A nanobody against ribosomal protein bL17, one step at a time

The target is bL17, a protein of the large ribosomal subunit, from Gemmatimonas aurantiaca. The site is a mostly helical surface where charged side chains lie beside nonpolar ones. All structures here are predictions, and each mutation's effect on binding is computed from the modelled interface rather than measured.

Target sequence: MRHRKANRQLRRTSEQRLALLRNLATSLIEQGAIETTEAKAKELRPFVEKLITKARTGTLHARRLAGKHVHKREAADKLFQELGPAFATRPGGYTRILKTGHRKGDGAEMARIELILS

Starting nanobody: QVQLQESGGGLVQAGGSLRLSCTTSGFDGSIYYSSWFRQAPGEEREFVGAISFAGVTTDYADSVKGRFTISRDNAKNTFYLQMNSLKTEDTAVYYCAKSSRSRSGRRPGDYNYWGQGTQVTVSS

Structure prediction before any mutation:
């Protein structure tokens, strides 16, 4: 009864969540930093850091795997040609999350997630 | 909208050094390459050098290679041209430019945004 409908709703929610993560990751790669809710920033961090780890290896296989999530060519190029090499000697922690206050209306905690490129 | 402002131009003796700065306001994180061009009177704009977004790729014209260095400070939205061992033939108006393309280009048409220029004069 409700069990089947809940499973379909969870699957749609999972597909919507993945699409959001892909869009946020692309924006972060393109811009170097983005602002979103703290919850989304925390979810994005492991997702985009796995992409950067693939970019560090720099292989065609890694590029094909990352390409499942990073669809824009310019973003994929920046990921593999710039971010991979830039982080090649860093032992992890490619991103930083900074709290930026609360959103009006719903009071959601907001954060800035940024690439550590200095 | 993206605006670029050069500074640091001036008069310098041959063999001397000068550092140019280019500060960007309205920066769009999609910018991939930042470059310097120069133009002497009666000449076409000449490519000087370029640096990529994370700084891992640089390109220099042969005429300045080994003497000029491009660097960036993303926190200040600024990039620089350090010019050492200046020669009288380096005299020109220097322009900064930016492009969103992932490949570097040496032609002025490869760049979307331009500064107003700053005069560098090298005297003997």
């Amino acid at each position: 009864m409700r069990h089947r409908k809940a499973n379909r709703q969870l699957r749609r929610t999972s597909e919507q969540r993945l699409a959001l993560l892909r869009n946020l990751a692309t924006s972060l790669i393109e811009q170097g930093a983005i602002e979103t809710t703290e919850a989304k920033a925390k979810e994005l961090r492991p997702f985009v850091e796995k992409l950067i780890t693939k970019a560090r290896t720099g292989t065609l296989h890694a590029r094909r795997l990352a390409g499942k999530h990073v669809h824009k060519r310019e973003a994929a190029d920046k990921l593999f040609q710039e971010l991979g090499p830039a982080f090649a000697t860093r032992p992890g922690g490619y991103t930083r999350i900074l709290k930026t206050g609360h959103r009006k209306g719903d009071g959601a905690e907001m954060a800035r997630i940024e690439l550590i490129l200095s | 909208q993206v605006q670029l402002q050069e500074s640091g131009g001036g008069l310098v003796q041959a063999g001397g050094s000068l550092r140019l700065s280019c500060t960007t306001s309205g920066f769009d994180g999609s910018i991939y390459y930042s470059s310097w061009f120069r133009q002497a009177p009666g000449e076409e704009r000449e490519f000087v050098g370029a640096i990529s977004f994370a700084g891992v790729t640089t390109d220099y014209a042969d005429s300045v290679k080994g003497r000029f260095t491009i660097s960036r400070d993303n926190a200040k939205n600024t990039f620089y041209l350090q010019m050492n061992s200046l020669k009288t033939e380096d005299t020109a108006v220097y322009y900064c430019a930016k492009s969103s393309r992932s490949r570097s280009g040496r032609r002025p048409g490869d760049y979307n945004y331009w500064g107003q220029g700053t005069q560098v004069t090298v005297s003997s």

Residues are numbered sequentially along each chain, not by an antibody scheme. At the start, the binder's CDR2 loop gathers around target Glu82 and reaches Lys78, Pro85, Ala86 and Leu117. CDR1 also meets target Lys78 and Glu82, along with Gln81, while CDR3 touches target Glu74 and Asp77. Each step is made on the best design so far, called the baseline, and compared with it.

What happens with leucine in place of the binder's Phe53, in CDR2?

Predicted affinity falls sharply. The phenylalanine ring rests against target Lys78 and Leu117, whereas the leucine variant has no reliable placement on the target. Leucine is nonpolar too, so the ring's size or flat face may be what is missed. The starting design remains the baseline.

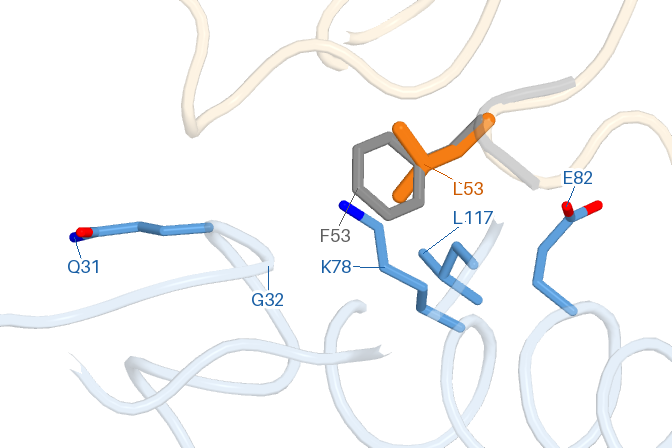
Leucine in place of Phe53, laid onto the earlier pose, with the old side chain in gray, the new one in orange and target residues, including Lys78 and Leu117, in blue. These views use one predicted model apiece and draw its polar contacts as dashes; the discussion ignores those that don't recur across predictions.

What about valine in place of Ile31, together with methionine in place of Phe53?

The pair comes out far behind in the prediction and is dropped. Binder Ile31, in CDR1, only grazes target Lys78, so it has less contact to lose than the ring at 53. Still, the variant's position is uncertain, and the two effects cannot be separated.

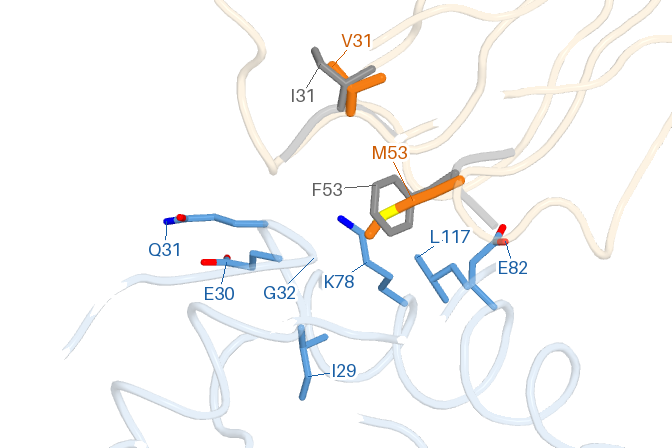
Valine in place of Ile31 and methionine in place of Phe53, near target Gln31, Lys78 and Leu117.

How does proline fare in place of Phe53?

The modelled interaction gets much weaker, with no trustworthy arrangement of the complex. Proline's small ring probably cannot span target Lys78 and Leu117, and it also restricts the loop's backbone. Phenylalanine stays.

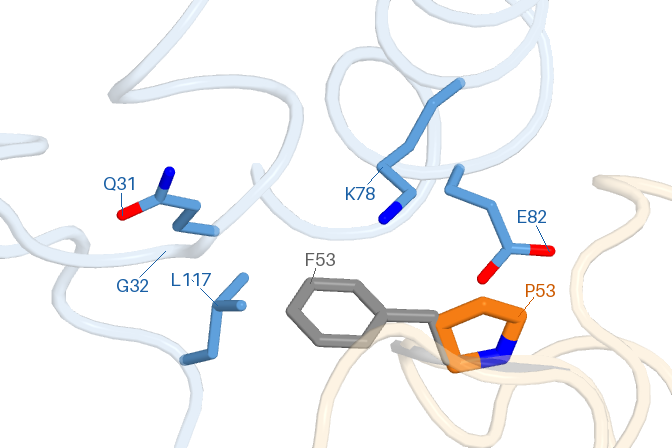
Proline in place of Phe53, laid onto the earlier pose beside target Lys78, Glu82 and Leu117.

What does arginine do in place of Ser52, in CDR2?

Predicted affinity is much lower, so serine is kept. Its hydroxyl forms a hydrogen bond with target Glu82. Arginine could in principle pair with that acid, but the variant finds no convincing position, perhaps because so long a side chain cannot fit where serine does.

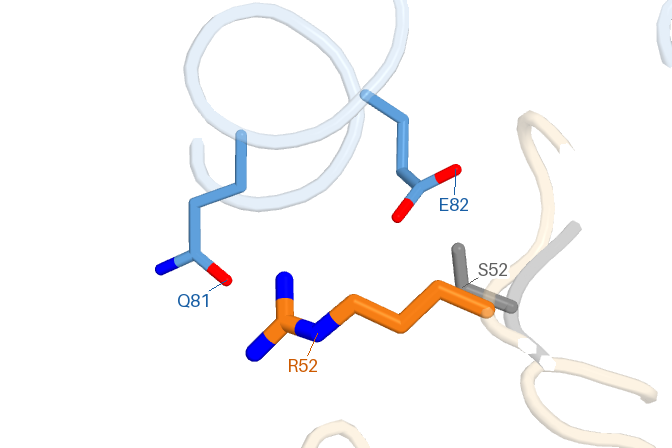
Arginine in place of Ser52, laid onto the earlier pose beside target Gln81 and Glu82.

And histidine in place of Val56, in the same loop?

This mutation comes out far behind in the prediction and is set aside. Valine lies against target Glu82, Pro85 and Ala86, while the histidine variant cannot be placed with confidence. A larger, more polar ring may suit this patch poorly.

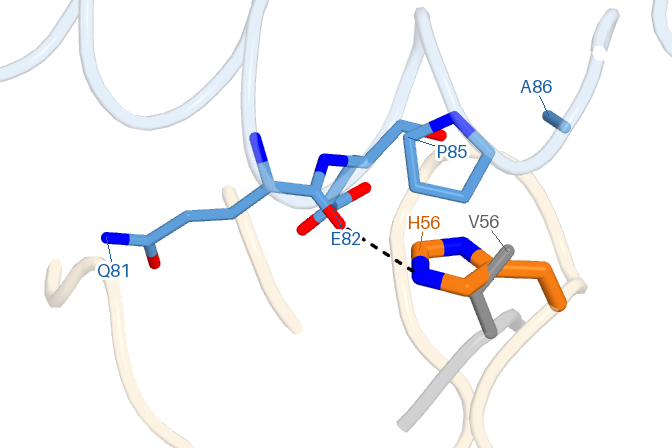
Histidine in place of Val56, with target Glu82, Pro85 and Ala86.

What follows from arginine in place of Phe53?

Predicted affinity falls steeply, and the baseline is unchanged. The model is too uncertain to show new contacts, but a positive charge would plausibly be unwelcome between target Lys78, itself positive, and the nonpolar Leu117.

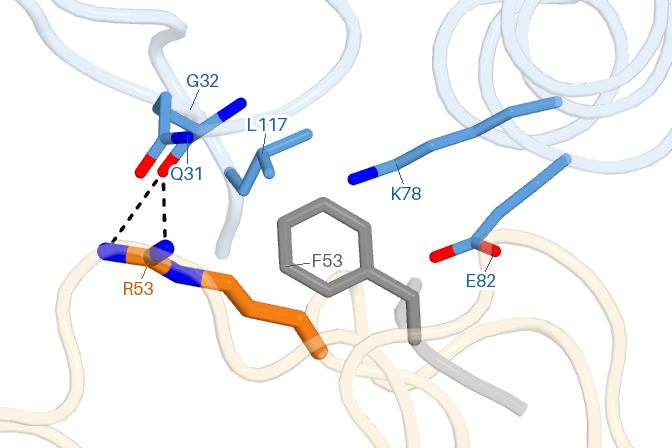
Arginine in place of Phe53, with target Lys78, Glu82 and Leu117.

How does the design respond to serine in place of Ala54, in CDR2?

The modelled interaction gets weaker, and alanine stays. Alanine sits against target Glu82 and hydrogen-bonds to it through the backbone. Serine could make the same backbone bond, but without a dependable model of its complex, the cost of the added hydroxyl is unexplained.

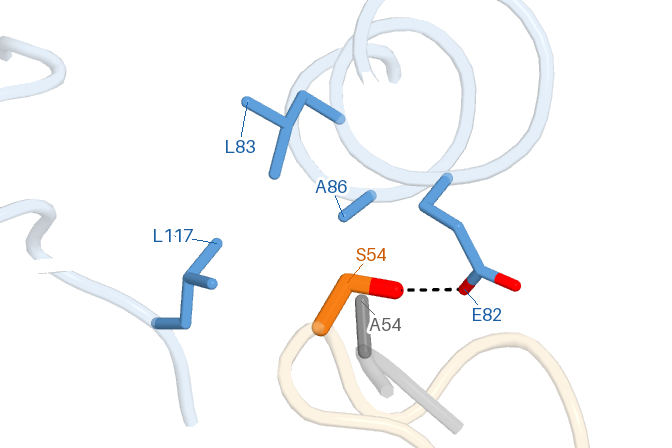
Serine in place of Ala54, with target Glu82, Leu83 and Leu117.

What happens with tryptophan in place of Tyr32, in CDR1?

Predicted affinity rises. Tyrosine lies against target Lys78 and Glu82 and hydrogen-bonds to Gln81. Tryptophan keeps the first two contacts, trades the bond for one to target Glu74, and also presses against Glu74 and Asp77. Its larger ring system probably helps by covering more of the helix. Trp32 joins the baseline.

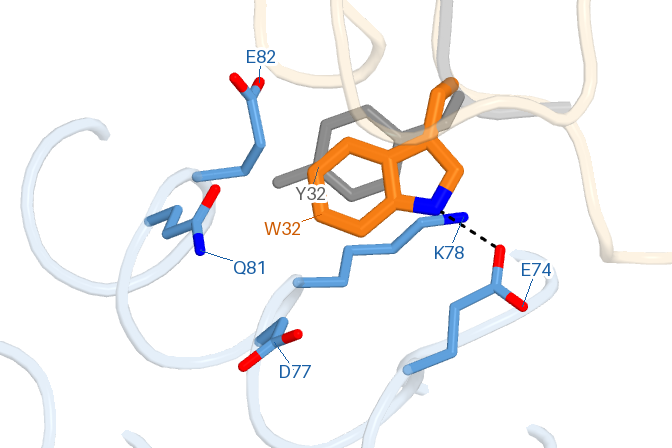
Tryptophan in place of Tyr32, with target Glu74, Asp77, Lys78, Gln81 and Glu82.

What about lysine in place of Ser52, with valine in place of Ala54?

Predicted affinity is far lower, and neither mutation is kept. In the baseline both binder residues hydrogen-bond to target Glu82, and Ala54 also touches target Leu117. The variant has no reliable pose. Crowding near Glu82 is plausible, though either mutation could be responsible.

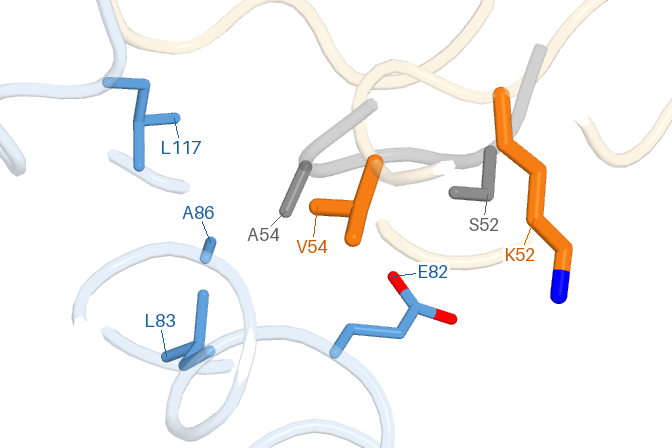
Lysine in place of Ser52 and valine in place of Ala54, with target Glu82, Leu83 and Leu117.

How does threonine fare in place of Phe53?

It comes out far behind in the prediction and is discarded. In this baseline the ring touches target Gln31, Gly32, Lys78, Leu83 and Leu117. Threonine is probably too short to bridge those residues, and the binder's placement becomes uncertain.

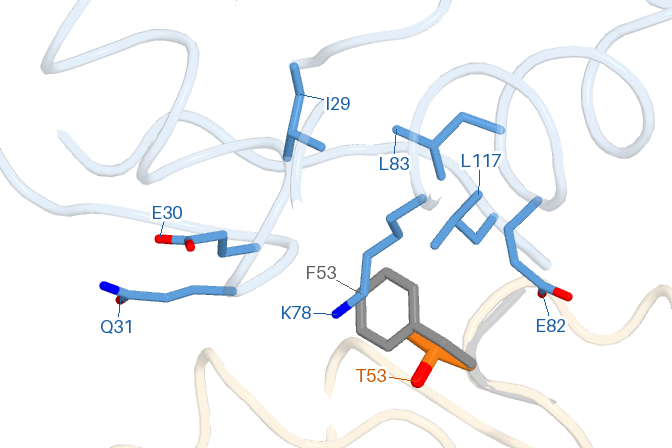
Threonine in place of Phe53, laid onto the earlier pose near target Gln31, Lys78, Leu83 and Leu117.

What does tyrosine do in place of Ala54?

The modelled interaction gets weaker. Tyrosine retains alanine's contacts with target Glu82 and Leu117, adds Gly32, Leu83 and Leu115, and hydrogen-bonds to the target backbone at Ile29 and Gly32. However, binder Phe53 loses target Leu83 and Leu117, and binder Val56 loses target Pro85. The neighbours' losses may outweigh the gains, and the baseline keeps alanine.

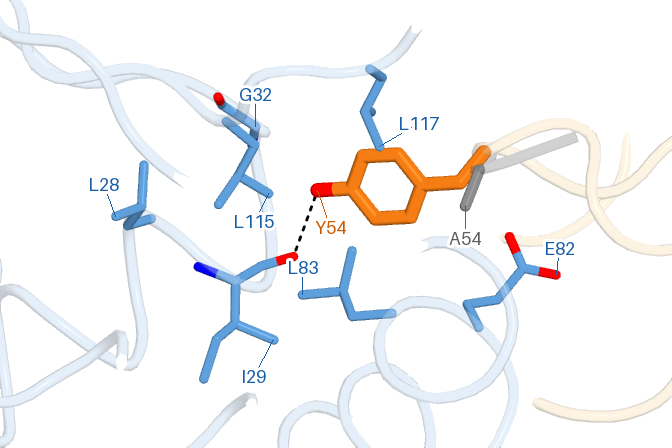
Tyrosine in place of Ala54, with target Ile29, Gly32, Glu82, Leu83, Leu115 and Leu117.

And glycine in place of Ser52, with asparagine in place of Phe53?

Predicted affinity falls a long way, and the pair is dropped. It removes both the hydroxyl that bonds to target Glu82 and the ring that meets target Lys78 and the nearby leucines. No credible pose remains, and each mutation's share of the loss is unknown.

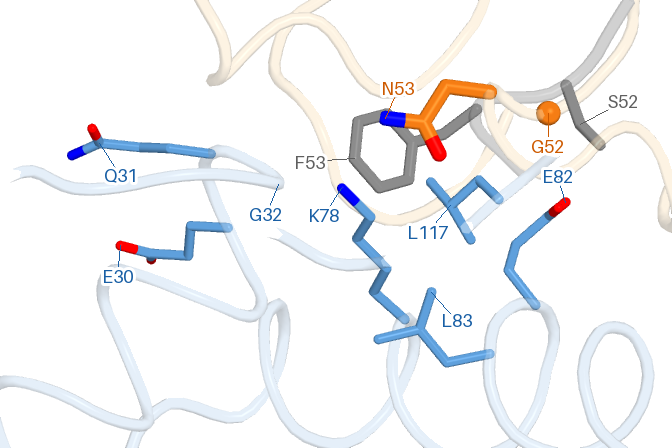
Glycine in place of Ser52 and asparagine in place of Phe53, with target Lys78, Glu82, Leu83 and Leu117.

What follows from leucine in place of Ile31?

Predicted affinity is lower. Isoleucine's backbone hydrogen-bonds to target Lys78, whereas leucine only brushes target Gln31 and the whole binder shifts. Binder Phe27 now meets target Ala33 and Arg112, and binder Thr57 bonds to target Glu82, but the binder's Trp32 and Phe53 lose target Asp77 and Leu83, respectively. The shifted fit seems to serve those rings less well, and the mutation is not kept.

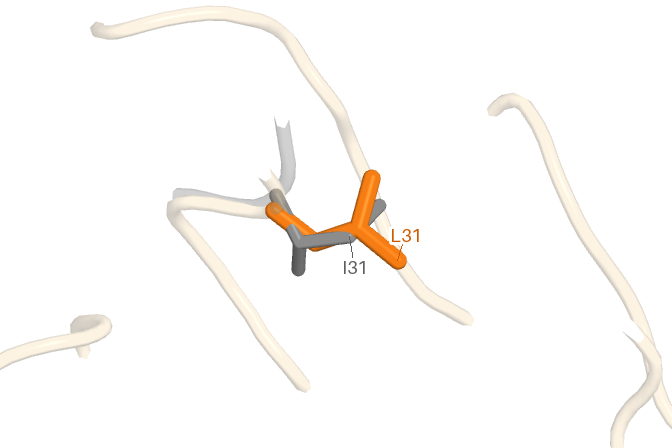
Leucine in place of Ile31, with the old binder laid onto the new pose and no target residue close enough to be drawn.

What does leucine in place of Phe53 do now that the binder carries Trp32?

The modelled interaction again gets much weaker. The ring's contacts, including target Lys78, Leu83 and Leu117, give way to an uncertain complex. The same result in two backgrounds suggests that nonpolar character alone is insufficient here, and Phe53 stays.

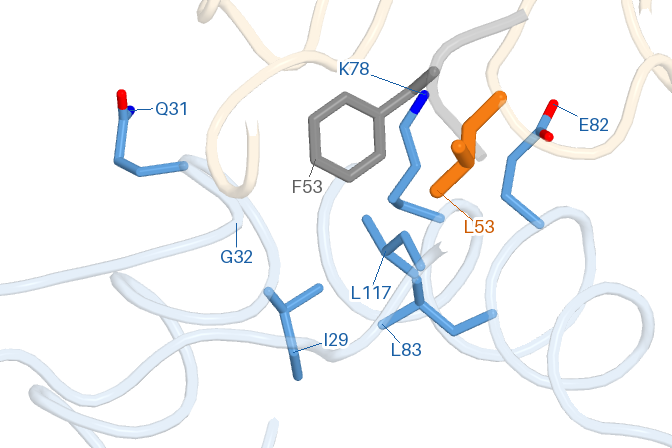
Leucine in place of Phe53, with target Gln31, Gly32, Lys78, Leu83 and Leu117.

How does aspartate fare in place of Ile31?

It comes out ahead in the prediction. Aspartate keeps the backbone hydrogen bond to target Lys78 and adds one between its own backbone and that of target Glu30. Binder Ser30 also gains a bond to Lys78. Since aspartate's bonds use its main chain, the side chain may help indirectly, by settling the loop or complementing the lysine's charge. Asp31 is carried forward.

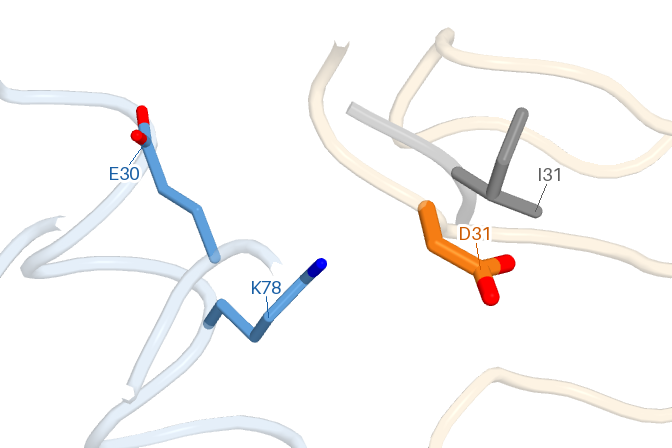
Aspartate in place of Ile31, with target Glu30 and Lys78.

What about tyrosine in place of Ala54, together with threonine in place of Ser100?

Predicted affinity is higher, and both enter the baseline. Tyrosine keeps alanine's contacts, hydrogen-bonds to the target backbone at Leu28, Ile29 and Gly32, and also lies against target Gly32, Lys78, Leu83 and Leu115. Binder position 100, in CDR3, only skims target Glu74 before and after.

Nearby, binder Trp32 gains contact with target Gln81 and a bond to the backbone of Glu74. Binder Phe53 exchanges target Leu83 and Leu117 for Glu30, and binder Ser30 loses its bond to target Lys78. Tyrosine alone comes out behind on the earlier baseline, so the difference could involve the binder's Asp31, Thr100 or both. Neither new mutation can take sole credit.

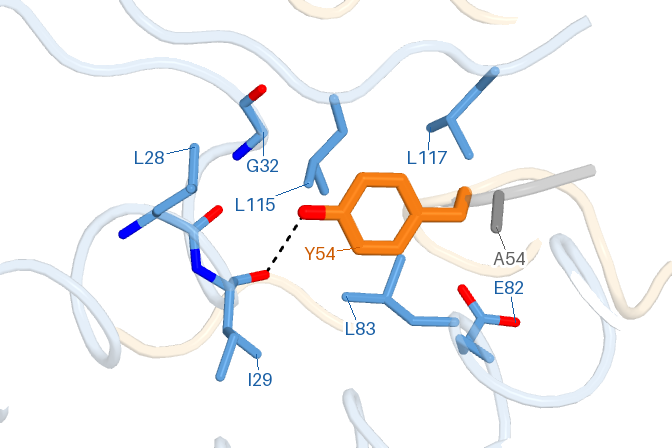
Tyrosine in place of Ala54, with target Leu28, Ile29, Gly32, Leu83, Leu115 and Leu117.

What happens with tyrosine in place of Ser102, in CDR3?

Predicted affinity falls sharply. Serine touches and hydrogen-bonds to target Asp77, while tyrosine rests against target Gln81 instead. Binder Trp32 loses target Gln81, Glu82 and its bond to the Glu74 backbone, suggesting that the new ring disturbs it. New backbone bonds from binder Gly55 and Val56 to target Glu82 apparently do not compensate, so serine stays.

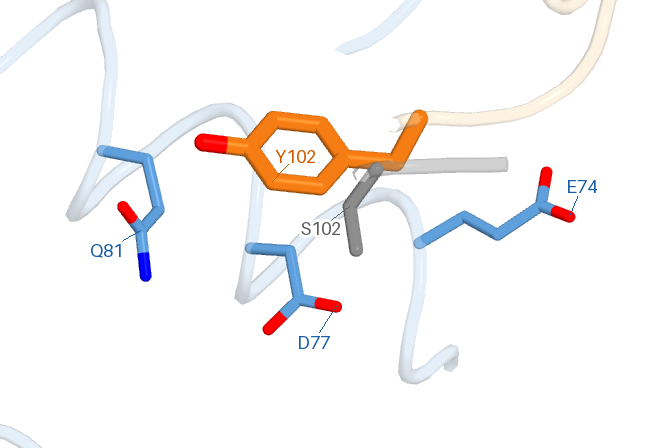
Tyrosine in place of Ser102, with target Glu74, Asp77 and Gln81.

What does glycine in place of Ser52 do by itself?

The modelled interaction gets much weaker. Glycine loses serine's hydrogen bond and hardly reaches target Glu82. Binder Val56 and Thr57 bond to that acid instead, while the binder's Trp32 and Phe53 lose their packing against target Glu74 and Glu30, respectively. The serine hydroxyl may therefore help align the wider interface, and it is retained.

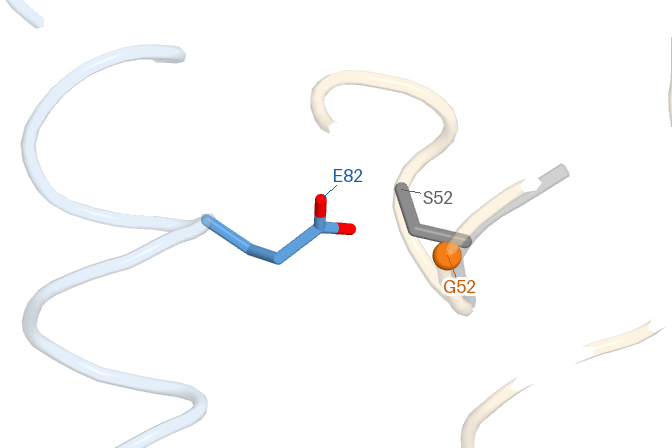
Glycine in place of Ser52, with target Glu82.

The best design overall has aspartate in place of Ile31, tryptophan in place of Tyr32, tyrosine in place of Ala54 and threonine in place of Ser100. Its predicted affinity is far higher than the starting design's, though confidence in its modelled interface is only moderate.

Final nanobody: QVQLQESGGGLVQAGGSLRLSCTTSGFDGSDWYSSWFRQAPGEEREFVGAISFYGVTTDYADSVKGRFTISRDNAKNTFYLQMNSLKTEDTAVYYCAKSTRSRSGRRPGDYNYWGQGTQVTVSS

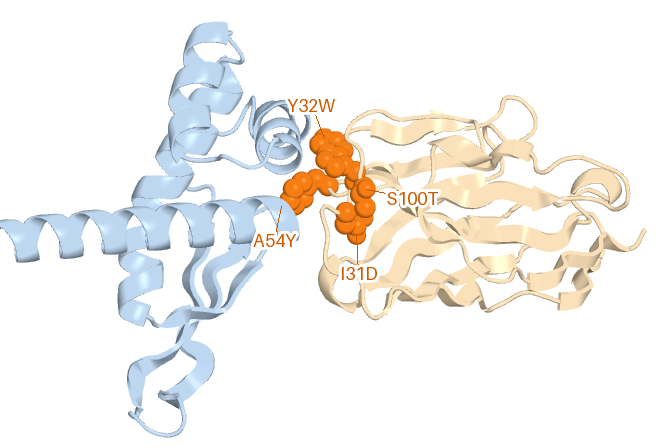
The whole final complex, with the target in pale blue, the binder in pale orange and the side chains that differ from the start as orange spheres.

For this target, the predictions favor aromatic side chains supported by small hydrogen-bonding ones. On the binder, that means tryptophan at 32, along the target helix from Glu74 to Glu82, and phenylalanine at 53, against target Lys78. They favor serines at 52 and 102 to meet target Glu82 and Asp77, a compact valine at 56, and aspartate at 31. Tyrosine at 54 reaches the target's backbone and a cluster of leucines, but comes out ahead only in the design that also carries Asp31 and Thr100.

The predictions argue against trading the binder's Phe53 for aliphatic, polar or charged residues, against long basic side chains or glycine at 52, and against leucine at 31, serine at 54, histidine at 56 and tyrosine at 102. They also favor judging a new side chain together with its neighbours, since its added contacts can come at the expense of theirs.